# Mutating a minibinder against an Enterococcus polysaccharide lyase domain protein

The surface this binder covers runs from a helix near the target's N-terminus, across beta strands rich in valine, isoleucine and leucine, to loops carrying a tryptophan and a histidine. The target is a polysaccharide lyase beta-sandwich domain-containing protein from Enterococcus, and the sequence here may be just one domain of it.

Target sequence: MNEKGLKEYAEKEPVTILQNTPKIQAVKVKESGYLGINFWDNTGGELDGLKTDKPLSVLKKINEQEKSYTFADLAHTKTKITIELPNDFEAVRSMSEGITYDEQMGRFTIDFSQTSDTQKQIVVE

Starting binder, 84 residues: GKSSYTPVISFPEPISEKQLAYLLFFSVRFIGQFAFRYDVEEKRLYVYLLEKSEDVLEILEEIFNEFFPDIDPEVIEELKKAFQ

The two are predicted to dock like this:
């Protein structure tokens, strides 16, 4: 987002704080369908059906056809991070390089150890 | 741990709930570039720089200028030093 659009963007989209604790910060933007979560704790956390075993930033976007989850290595762990997504999708449409999915356990592994990419993405349904 | 380039901004008064909401939103809207962590009790804003680029600096300056108009200009100058 550029300088000219930031204030206009913020004024159009009501933002609700879902949580602001030392371990988890989360917000929802009603009009855009954004859900943002920062898991700061070294042992991860859980919110809204999303689980992680390590610090992680998550941005969930929802539209009529799909849900996308963008992840960032919030604490620069440079390691593999195991996550679970909410049980409300039927199929994985795409995954960034370095993500694997264990269908039996319902878990994804996001590998930040081998990449310079600052972001990884999973798109479902 | 955290980057050695984690500016800390102290506020004399609590920031508004609306200001906090936007800070937290921008932390995820610009995922992978920076993040804000706000300590309500200490009235301290931590700025975690995940990417040190001219674009990130411009976004941060816009956020502070638009949503914190009474911020001490010296705070903005200290933020700029973290990008050098």
């Amino acid at each position: 987002m550029n300088e000219k659009g930031l204030k206009e963007y913020a004024e159009k989209e009501p933002v609700t704080i879902l949580q602001n604790t030392p371990k988890i910060q989360a917000v929802k933007v009603k009009e855009s369908g954004y859900l943002g979560i920062n898991f700061w704790d070294n042992t991860g956390g859980e919110l809204d059906g999303l689980k992680t075993d390590k610090p992680l930033s998550v941005l969930k976007k929802i539209n009529e056809q799909e849900k996308s989850y963008t992840f960032a290595d919030l604490a620069h762990t440079k390691t593999k991070i195991t996550i679970e997504l909410p049980n409300d999708f039927e199929a994985v449409r795409s995954m960034s390089e370095g993500i694997t999915y264990d269908e039996q356990m319902g878990r994804f592994t996001i590998d930040f150890s081998q990449t310079s990419d600052t972001q990884k993405q999973i798109v479902v349904e | 741990g955290k980057s050695s380039y984690t500016p800390v901004i102290s506020f004399p008064e609590p920031i508004s709930e609306k200001q906090l909401a936007y800070l937290l939103f921008f932390s995820v809207r610009f995922i992978g570039q920076f993040a804000f962590r706000y300590d309500v009790e200490e009235k301290r804003l931590y700025v975690y720089l995940l990417e040190k680029s001219e674009d990130v600096l411009e976004i941060l300056e816009e956020i502070f200028n638009e949503f914190f108009p009474d911020i001490d200009p010296e705070v903005i100058e200290e933020l700029k030093k973290a990008f050098q």

Every structure and binding effect below is computed, and none is measured. Each candidate carries mutations that a script makes in the template, meaning the best design so far. Mutations are always in the binder, and target residues are labelled as such.

## Ala21Leu and Phe25Met

Problem: In the binder's first helix, Ala21 rests on target Val15 and Ile17, and Phe25 meets target Tyr9, Val15 and Val29. What do Ala21Leu and Phe25Met do together?

Solution: Predicted binding is reduced, so the template stays. Leu21 loses target Val15, while Met25 trades target Val29 for Ala10. The pair probably fits the hydrophobic strands less well, though either mutation could be responsible.

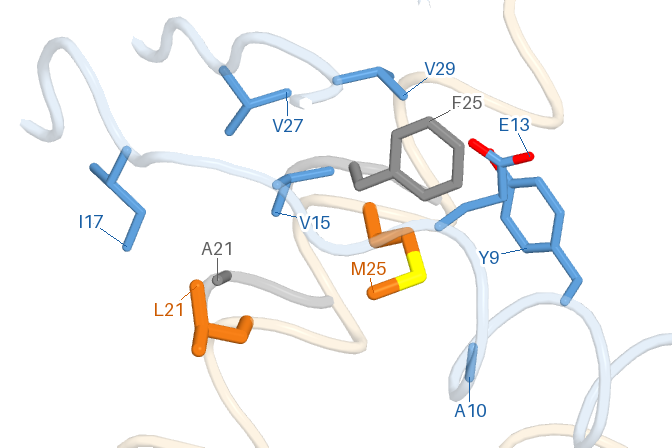
Ala21Leu and Phe25Met near target Tyr9, Val15, Ile17 and Val29, with old side chains gray, new ones orange and target residues blue. Throughout, dashed lines are the polar contacts of just the one model drawn; the text goes by what most predictions agree on, which may be fewer bonds.

## Arg29Glu

Problem: Arg29, late in the first helix, leans against target Tyr9. What happens when Arg29Glu reverses its charge?

Solution: Predicted binding is essentially unchanged, and the mutation is not kept. Glu29 still touches target Tyr9 and adds a hydrogen bond to it. That bond may merely replace one with water.

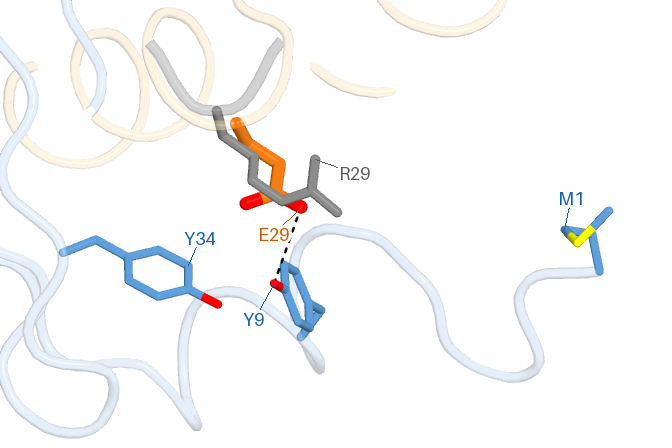
Arg29Glu beside target Met1, Tyr9 and Tyr34.

## Glu62Tyr

Problem: Glu62, in the second helix, touches target Glu3 and Leu6 and hydrogen-bonds to the former's backbone. How does Glu62Tyr fare?

Solution: The modelled interaction holds about steady, leaving the template in place. Tyr62 keeps the same partners and the bond. Backbone bonds to target His76 and Thr118 appear elsewhere, perhaps offset by lost packing along the binder's first helix.

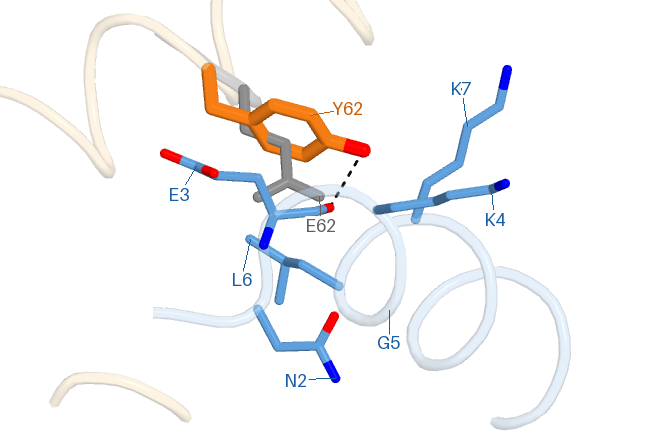
Glu62Tyr with target Glu3, Leu6 and Lys7.

## Tyr22Arg

Problem: Tyr22, in the first helix, lies against target Ala10. Does Tyr22Arg change the prediction?

Solution: Predicted binding stays about level, and the template keeps tyrosine. Arg22 only grazes target Ala10, suggesting that the ring's contact there contributes little.

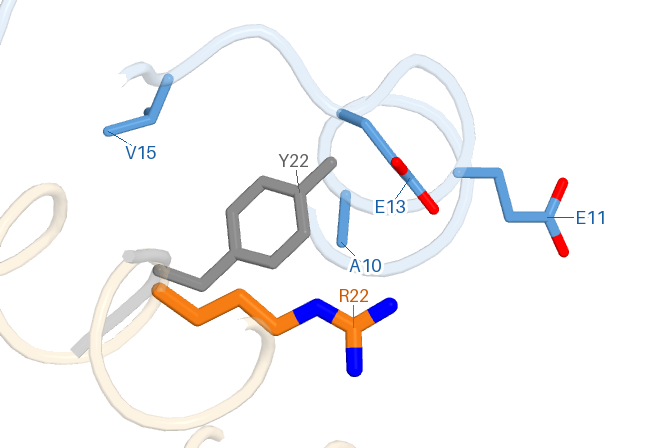
Tyr22Arg near target Ala10, Glu11 and Glu13.

## Arg29Leu

Problem: Arg29Leu puts a shorter, uncharged side chain where arginine meets target Tyr9. What follows?

Solution: There is no real change in predicted binding, so Arg29 remains. Leu29 finds no lasting partner on the target. With glutamate also tolerated, this position seems to carry little of the interface.

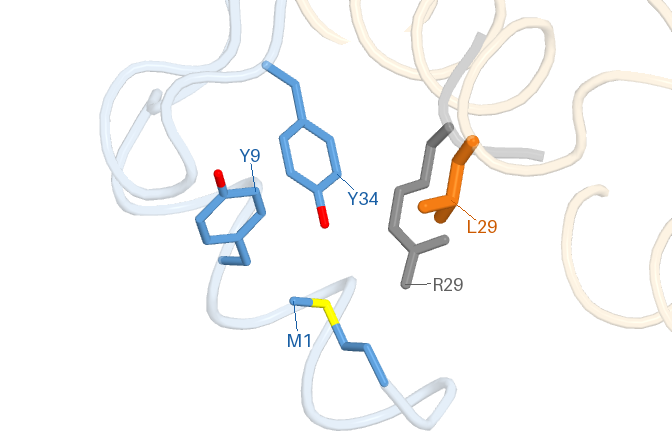
Arg29Leu with target Met1, Tyr9 and Tyr34.

## Leu20Phe and Arg37Leu

Problem: Leu20, in the first helix, touches target Ile17. Arg37, on the second strand, lies against target Trp40 and hydrogen-bonds to the backbone of target Pro22. What comes of Leu20Phe with Arg37Leu?

Solution: The modelled interaction gets much weaker, and both are dropped. Phe20 shifts to target Asn20. Leu37 still reaches the tryptophan, but its side chain cannot hydrogen-bond. Losing that polar anchor is a plausible cause, although the bulky Phe20 may share the blame.

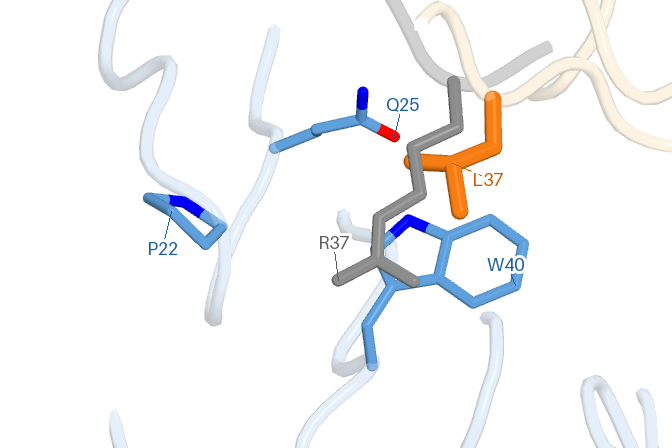
Arg37Leu beside target Pro22, Gln25 and Trp40.

## Ala21Leu and Glu58Pro

Problem: Ala21 sits on target Val15 and Ile17, while Glu58, in the second helix, is near the similarly charged target Glu3. How do Ala21Leu and Glu58Pro combine?

Solution: They reduce predicted binding and are discarded. Leu21 keeps both partners, and Pro58 makes no regular target contact. The contacts do not explain the loss; leucine may crowd its site, or proline may disturb the helix.

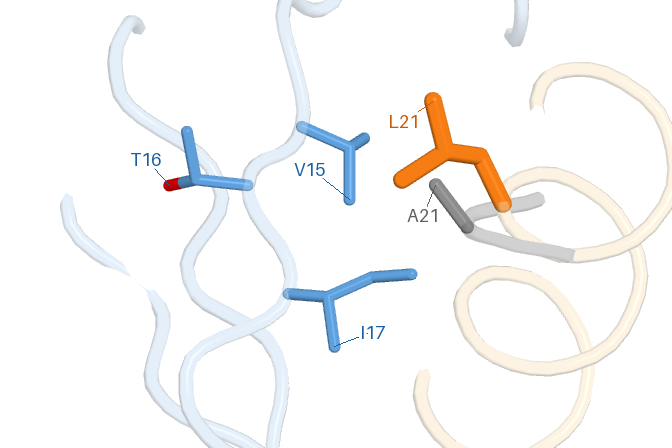
Ala21Leu against target Val15, Thr16 and Ile17.

## Lys2Arg and Leu20Ile

Problem: Lys2, in the binder's opening loop, has no consistent target partner, and Leu20 touches target Ile17. What do Lys2Arg and Leu20Ile do?

Solution: Predicted binding is about the same, and neither carries forward. Arg2 remains unengaged and Ile20 still meets target Ile17, as might be expected when charge and hydrophobicity are preserved.

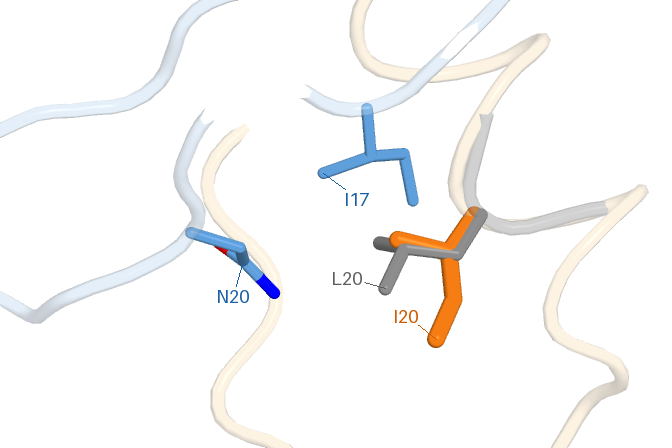
Leu20Ile near target Ile17 and Asn20.

## Ser27Asn and Tyr48Leu

Problem: Ser27, in the first helix, brushes target Asn38, and Tyr48, on the third strand, rests on target Trp40. What is the effect of Ser27Asn with Tyr48Leu?

Solution: The modelled interaction is effectively unchanged, so the template stands. Asn27 remains marginal, while Leu48 touches target Trp40 and Leu74. An aliphatic side chain can apparently serve here too, though contacts elsewhere are both gained and lost.

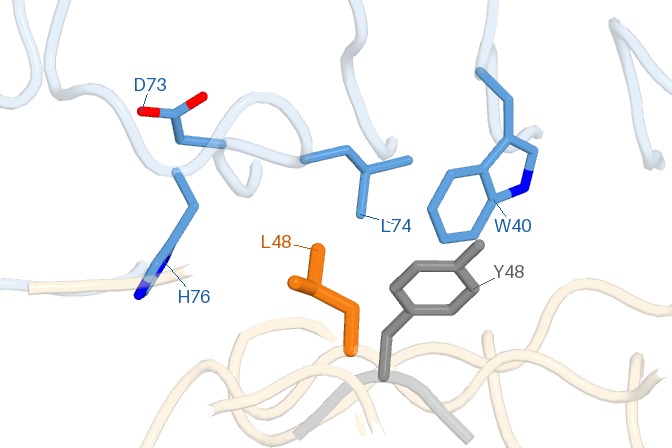
Tyr48Leu among target Trp40, Leu74 and His76.

## Leu24Val

Problem: Leu24, in the first helix, reaches target Ile17, Asn20, Gln25 and Val27. How does Leu24Val compare?

Solution: Predicted binding is reduced, and leucine stays. Val24 retains target Gln25 and Val27 but loses Ile17 and Asn20, and binder Leu20 and Ala21 also shed contacts. Valine is probably too short to span this patch, and it is less comfortable in helices.

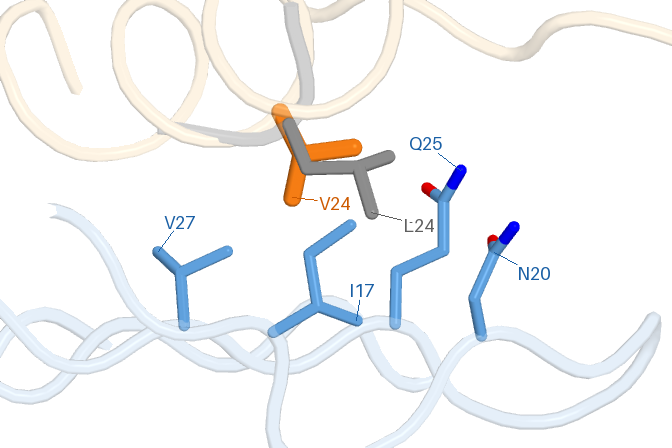
Leu24Val with target Ile17, Asn20, Gln25 and Val27.

## Phe30Val and Gly32Asn

Problem: In the loop after the first helix, Phe30 contacts target Met1 and Leu6, and Gly32 skims target Ala72 and Thr118. What happens with Phe30Val and Gly32Asn?

Solution: The modelled interaction gets weaker, and the pair is set aside. Val30 loses hold of the target, while Asn32 meets target Gln119 and hydrogen bonds form elsewhere. Losing the aromatic ring, or glycine's backbone freedom, may outweigh those gains.

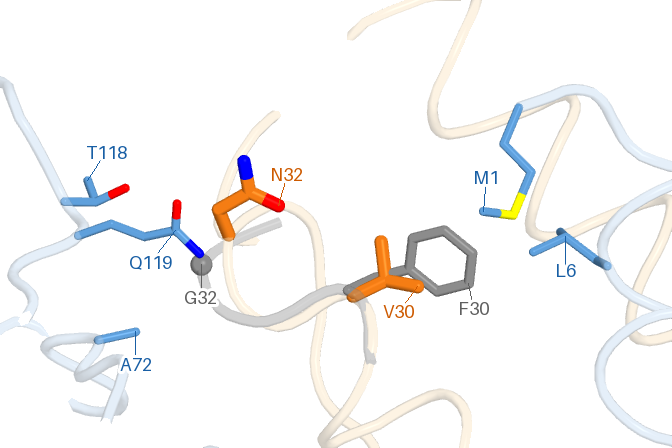
Phe30Val and Gly32Asn near target Met1, Leu6, Thr118 and Gln119.

## Val28Ala

Problem: Val28, in the first helix, presses against Gly36 on a target strand. What does Val28Ala do?

Solution: Predicted binding is improved, and this candidate becomes the template. Ala28 sits lightly by target Val27, Gly36 and Leu59, and binder Phe25 gains contact with target Ala10. The smaller side chain may let the helix settle better, and alanine also favors helical structure.

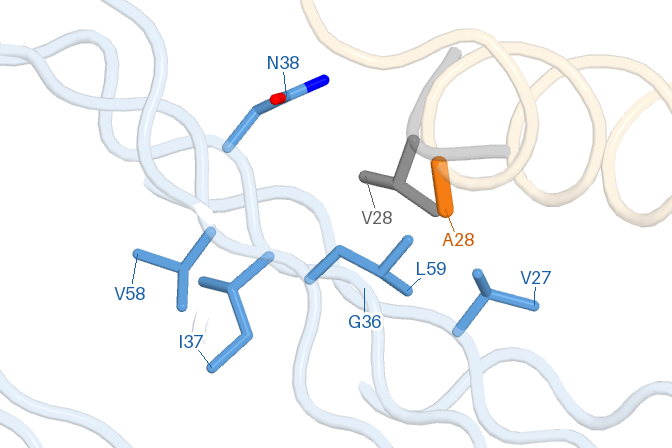
Val28Ala facing target Val27, Gly36 and Leu59.

## Glu66Tyr

Problem: In the Ala28 template, Glu66 of the second helix lies along target Lys7 and forms a salt bridge with it. How does Glu66Tyr perform?

Solution: Predicted binding hardly moves, so Glu66 is retained. Tyr66 touches target Lys7 and Ala10, and binder Tyr22 gains hydrogen bonds to the target backbone. These may compensate for the missing salt bridge and some lost packing nearby.

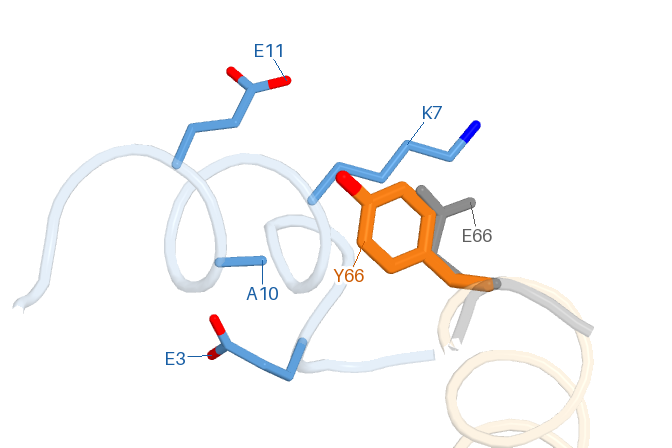
Glu66Tyr beside target Glu3, Lys7 and Ala10.

## Leu20Met

Problem: Leu20 now contacts target Ile17 and Asn20. What difference does Leu20Met make?

Solution: The modelled interaction is much as before, and the template is kept. Met20 holds target Ile17 but not Asn20. Together with the isoleucine candidate, this suggests that several medium-sized hydrophobic residues fit.

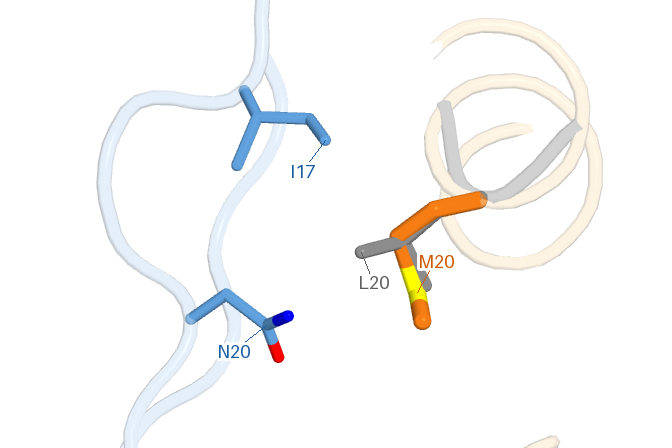
Leu20Met with target Ile17 and Asn20.

## Ser4Pro and Phe26Asn

Problem: Ser4, in the opening loop, has no stable target contact, while Phe26, in the first helix, touches target Leu6 and Ala10. What results from Ser4Pro with Phe26Asn?

Solution: The modelled interaction gets stronger, and both join Ala28 in the template. Pro4 nestles against target Leu74 and Ala75, Asn26 scarcely reaches target Leu6, and the backbone of binder Tyr38 bonds to target Asn20. Proline may stiffen the loop against a nonpolar patch, and removing the ring may ease the helix's fit, but their contributions are not separated.

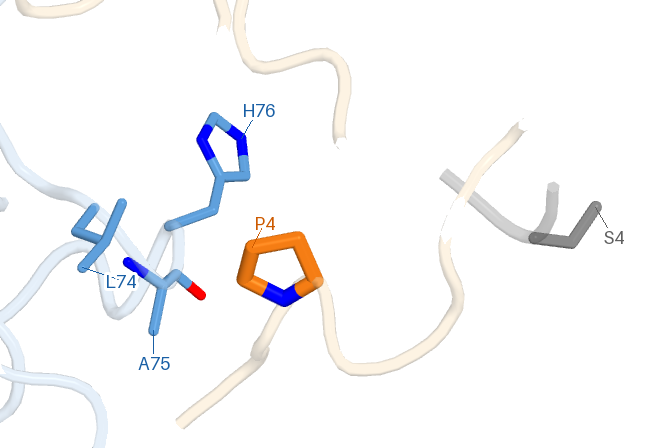
Ser4Pro near target Leu74, Ala75 and His76, with the old binder laid onto the new pose.

## Ala21Lys and Asn65Lys

Problem: Ala21 still rests on target Val15 and Ile17, and Asn65, in the second helix, has no regular target partner. What do Ala21Lys and Asn65Lys bring?

Solution: Predicted binding is reduced, and neither is adopted. Lys21 keeps both partners and hydrogen-bonds to the backbone of target Val15, while Lys65 stays unengaged. The contacts alone give no explanation, but extra bulk at position 21 would fit the leucine candidates too.

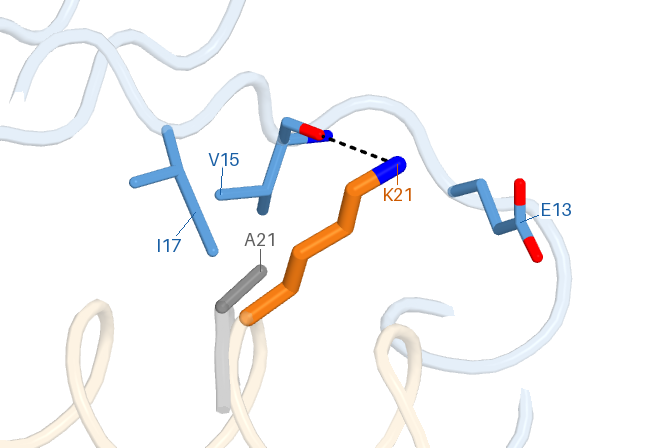
Ala21Lys near target Glu13, Val15 and Ile17.

## Asn26Phe and Lys52Leu

Problem: Asn26 only brushes target Leu6, and Lys52, in a binder loop, makes no lasting target contact. What happens when Asn26Phe restores the ring alongside Lys52Leu?

Solution: The modelled interaction weakens, so the template keeps Asn26 and Lys52. Phe26 regains target Leu6 and Ala10, and Leu52 finds no partner. Meanwhile Pro4 loses target Ala75, and Tyr38 loses its bond to target Asn20. The ring may shift the binder unfavorably, although an effect of Leu52 cannot be excluded.

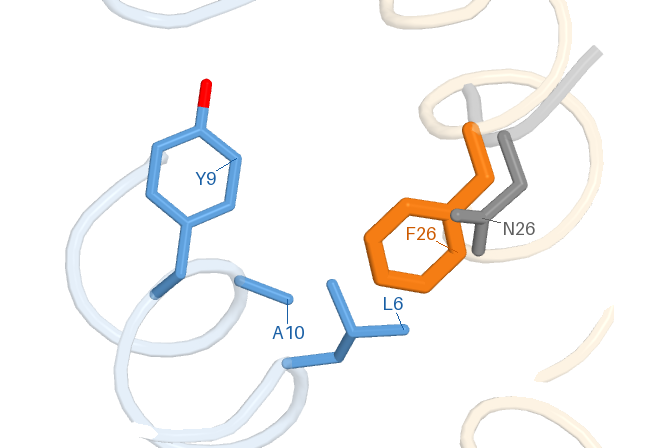
Asn26Phe beside target Leu6, Tyr9 and Ala10.

## Ala21Leu and Arg29Ser

Problem: Ala21 contacts target Val15 and Ile17, and Arg29 now lies against target Met1 and Leu6. How do Ala21Leu and Arg29Ser fare?

Solution: Predicted binding is reduced, and the template stays. Leu21 adds target Thr16 and Ser29 hydrogen-bonds to target Tyr34, but Arg37 loses its bond to target Pro22. Since position 29 tolerates other mutations in the starting design, a bulky Leu21 displacing the binder is the likelier, though unproven, cause.

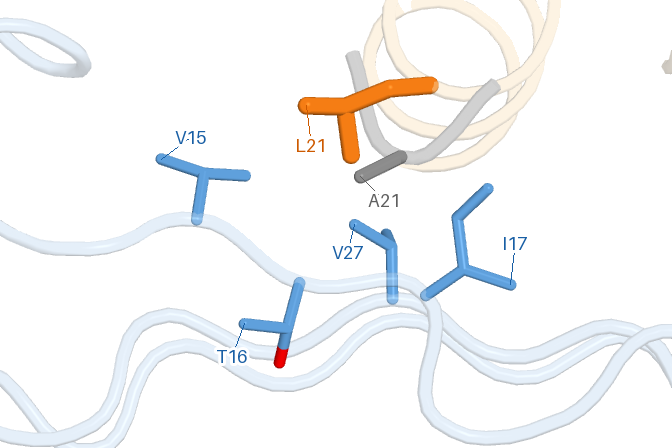
Ala21Leu with target Val15, Thr16, Ile17 and Val27.

## The final design: Ser4Pro, Phe26Asn and Val28Ala

The best design overall carries Ser4Pro, Phe26Asn and Val28Ala. Its predicted binding is greatly improved over the start, and its interface is modelled with confidence.

Final sequence: GKSPYTPVISFPEPISEKQLAYLLFNSARFIGQFAFRYDVEEKRLYVYLLEKSEDVLEILEEIFNEFFPDIDPEVIEELKKAFQ

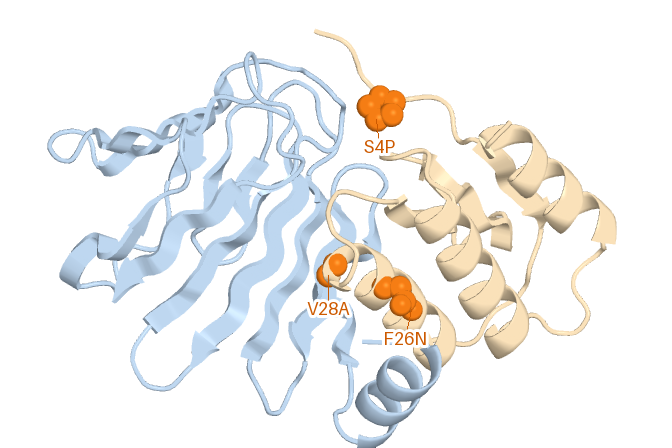
The whole final complex, with the target pale blue, the binder pale orange and side chains that differ from the start as orange spheres.

## What this target wants from a binder

The predictions favor a helix with a carefully sized hydrophobic face against the target's strands. Binder position 24 prefers leucine to valine, while position 28, opposite target Gly36, prefers alanine to valine; single mutations support both conclusions. Position 20 accepts leucine, isoleucine or methionine against target Ile17. Alanine looks safest at 21, since every candidate enlarging it has reduced predicted binding, though always alongside a second mutation. Phe25 covers target Tyr9, Val27 and Val29.

Beyond that helix, binder Ile31 fills a patch including target Val58, Leu59 and Phe71, although no candidate tests it. Binder Ala35, Arg37 and Tyr48 gather around target Trp40, with the arginine also bonding to the backbone of target Pro22. Proline at 4, against target Leu74 and Ala75, is favored in combination with asparagine at 26. Binder positions 22, 29, 62 and 66 tolerate the single mutations tried.

The predictions argue most strongly against pairing Leu20Phe with Arg37Leu, and also against Phe30Val with Gly32Asn, bulk at position 21 and shortening Leu24. Added contacts or hydrogen bonds do not reliably improve predicted binding here; what appears to count is side chains sized to let the whole binder settle onto the surface.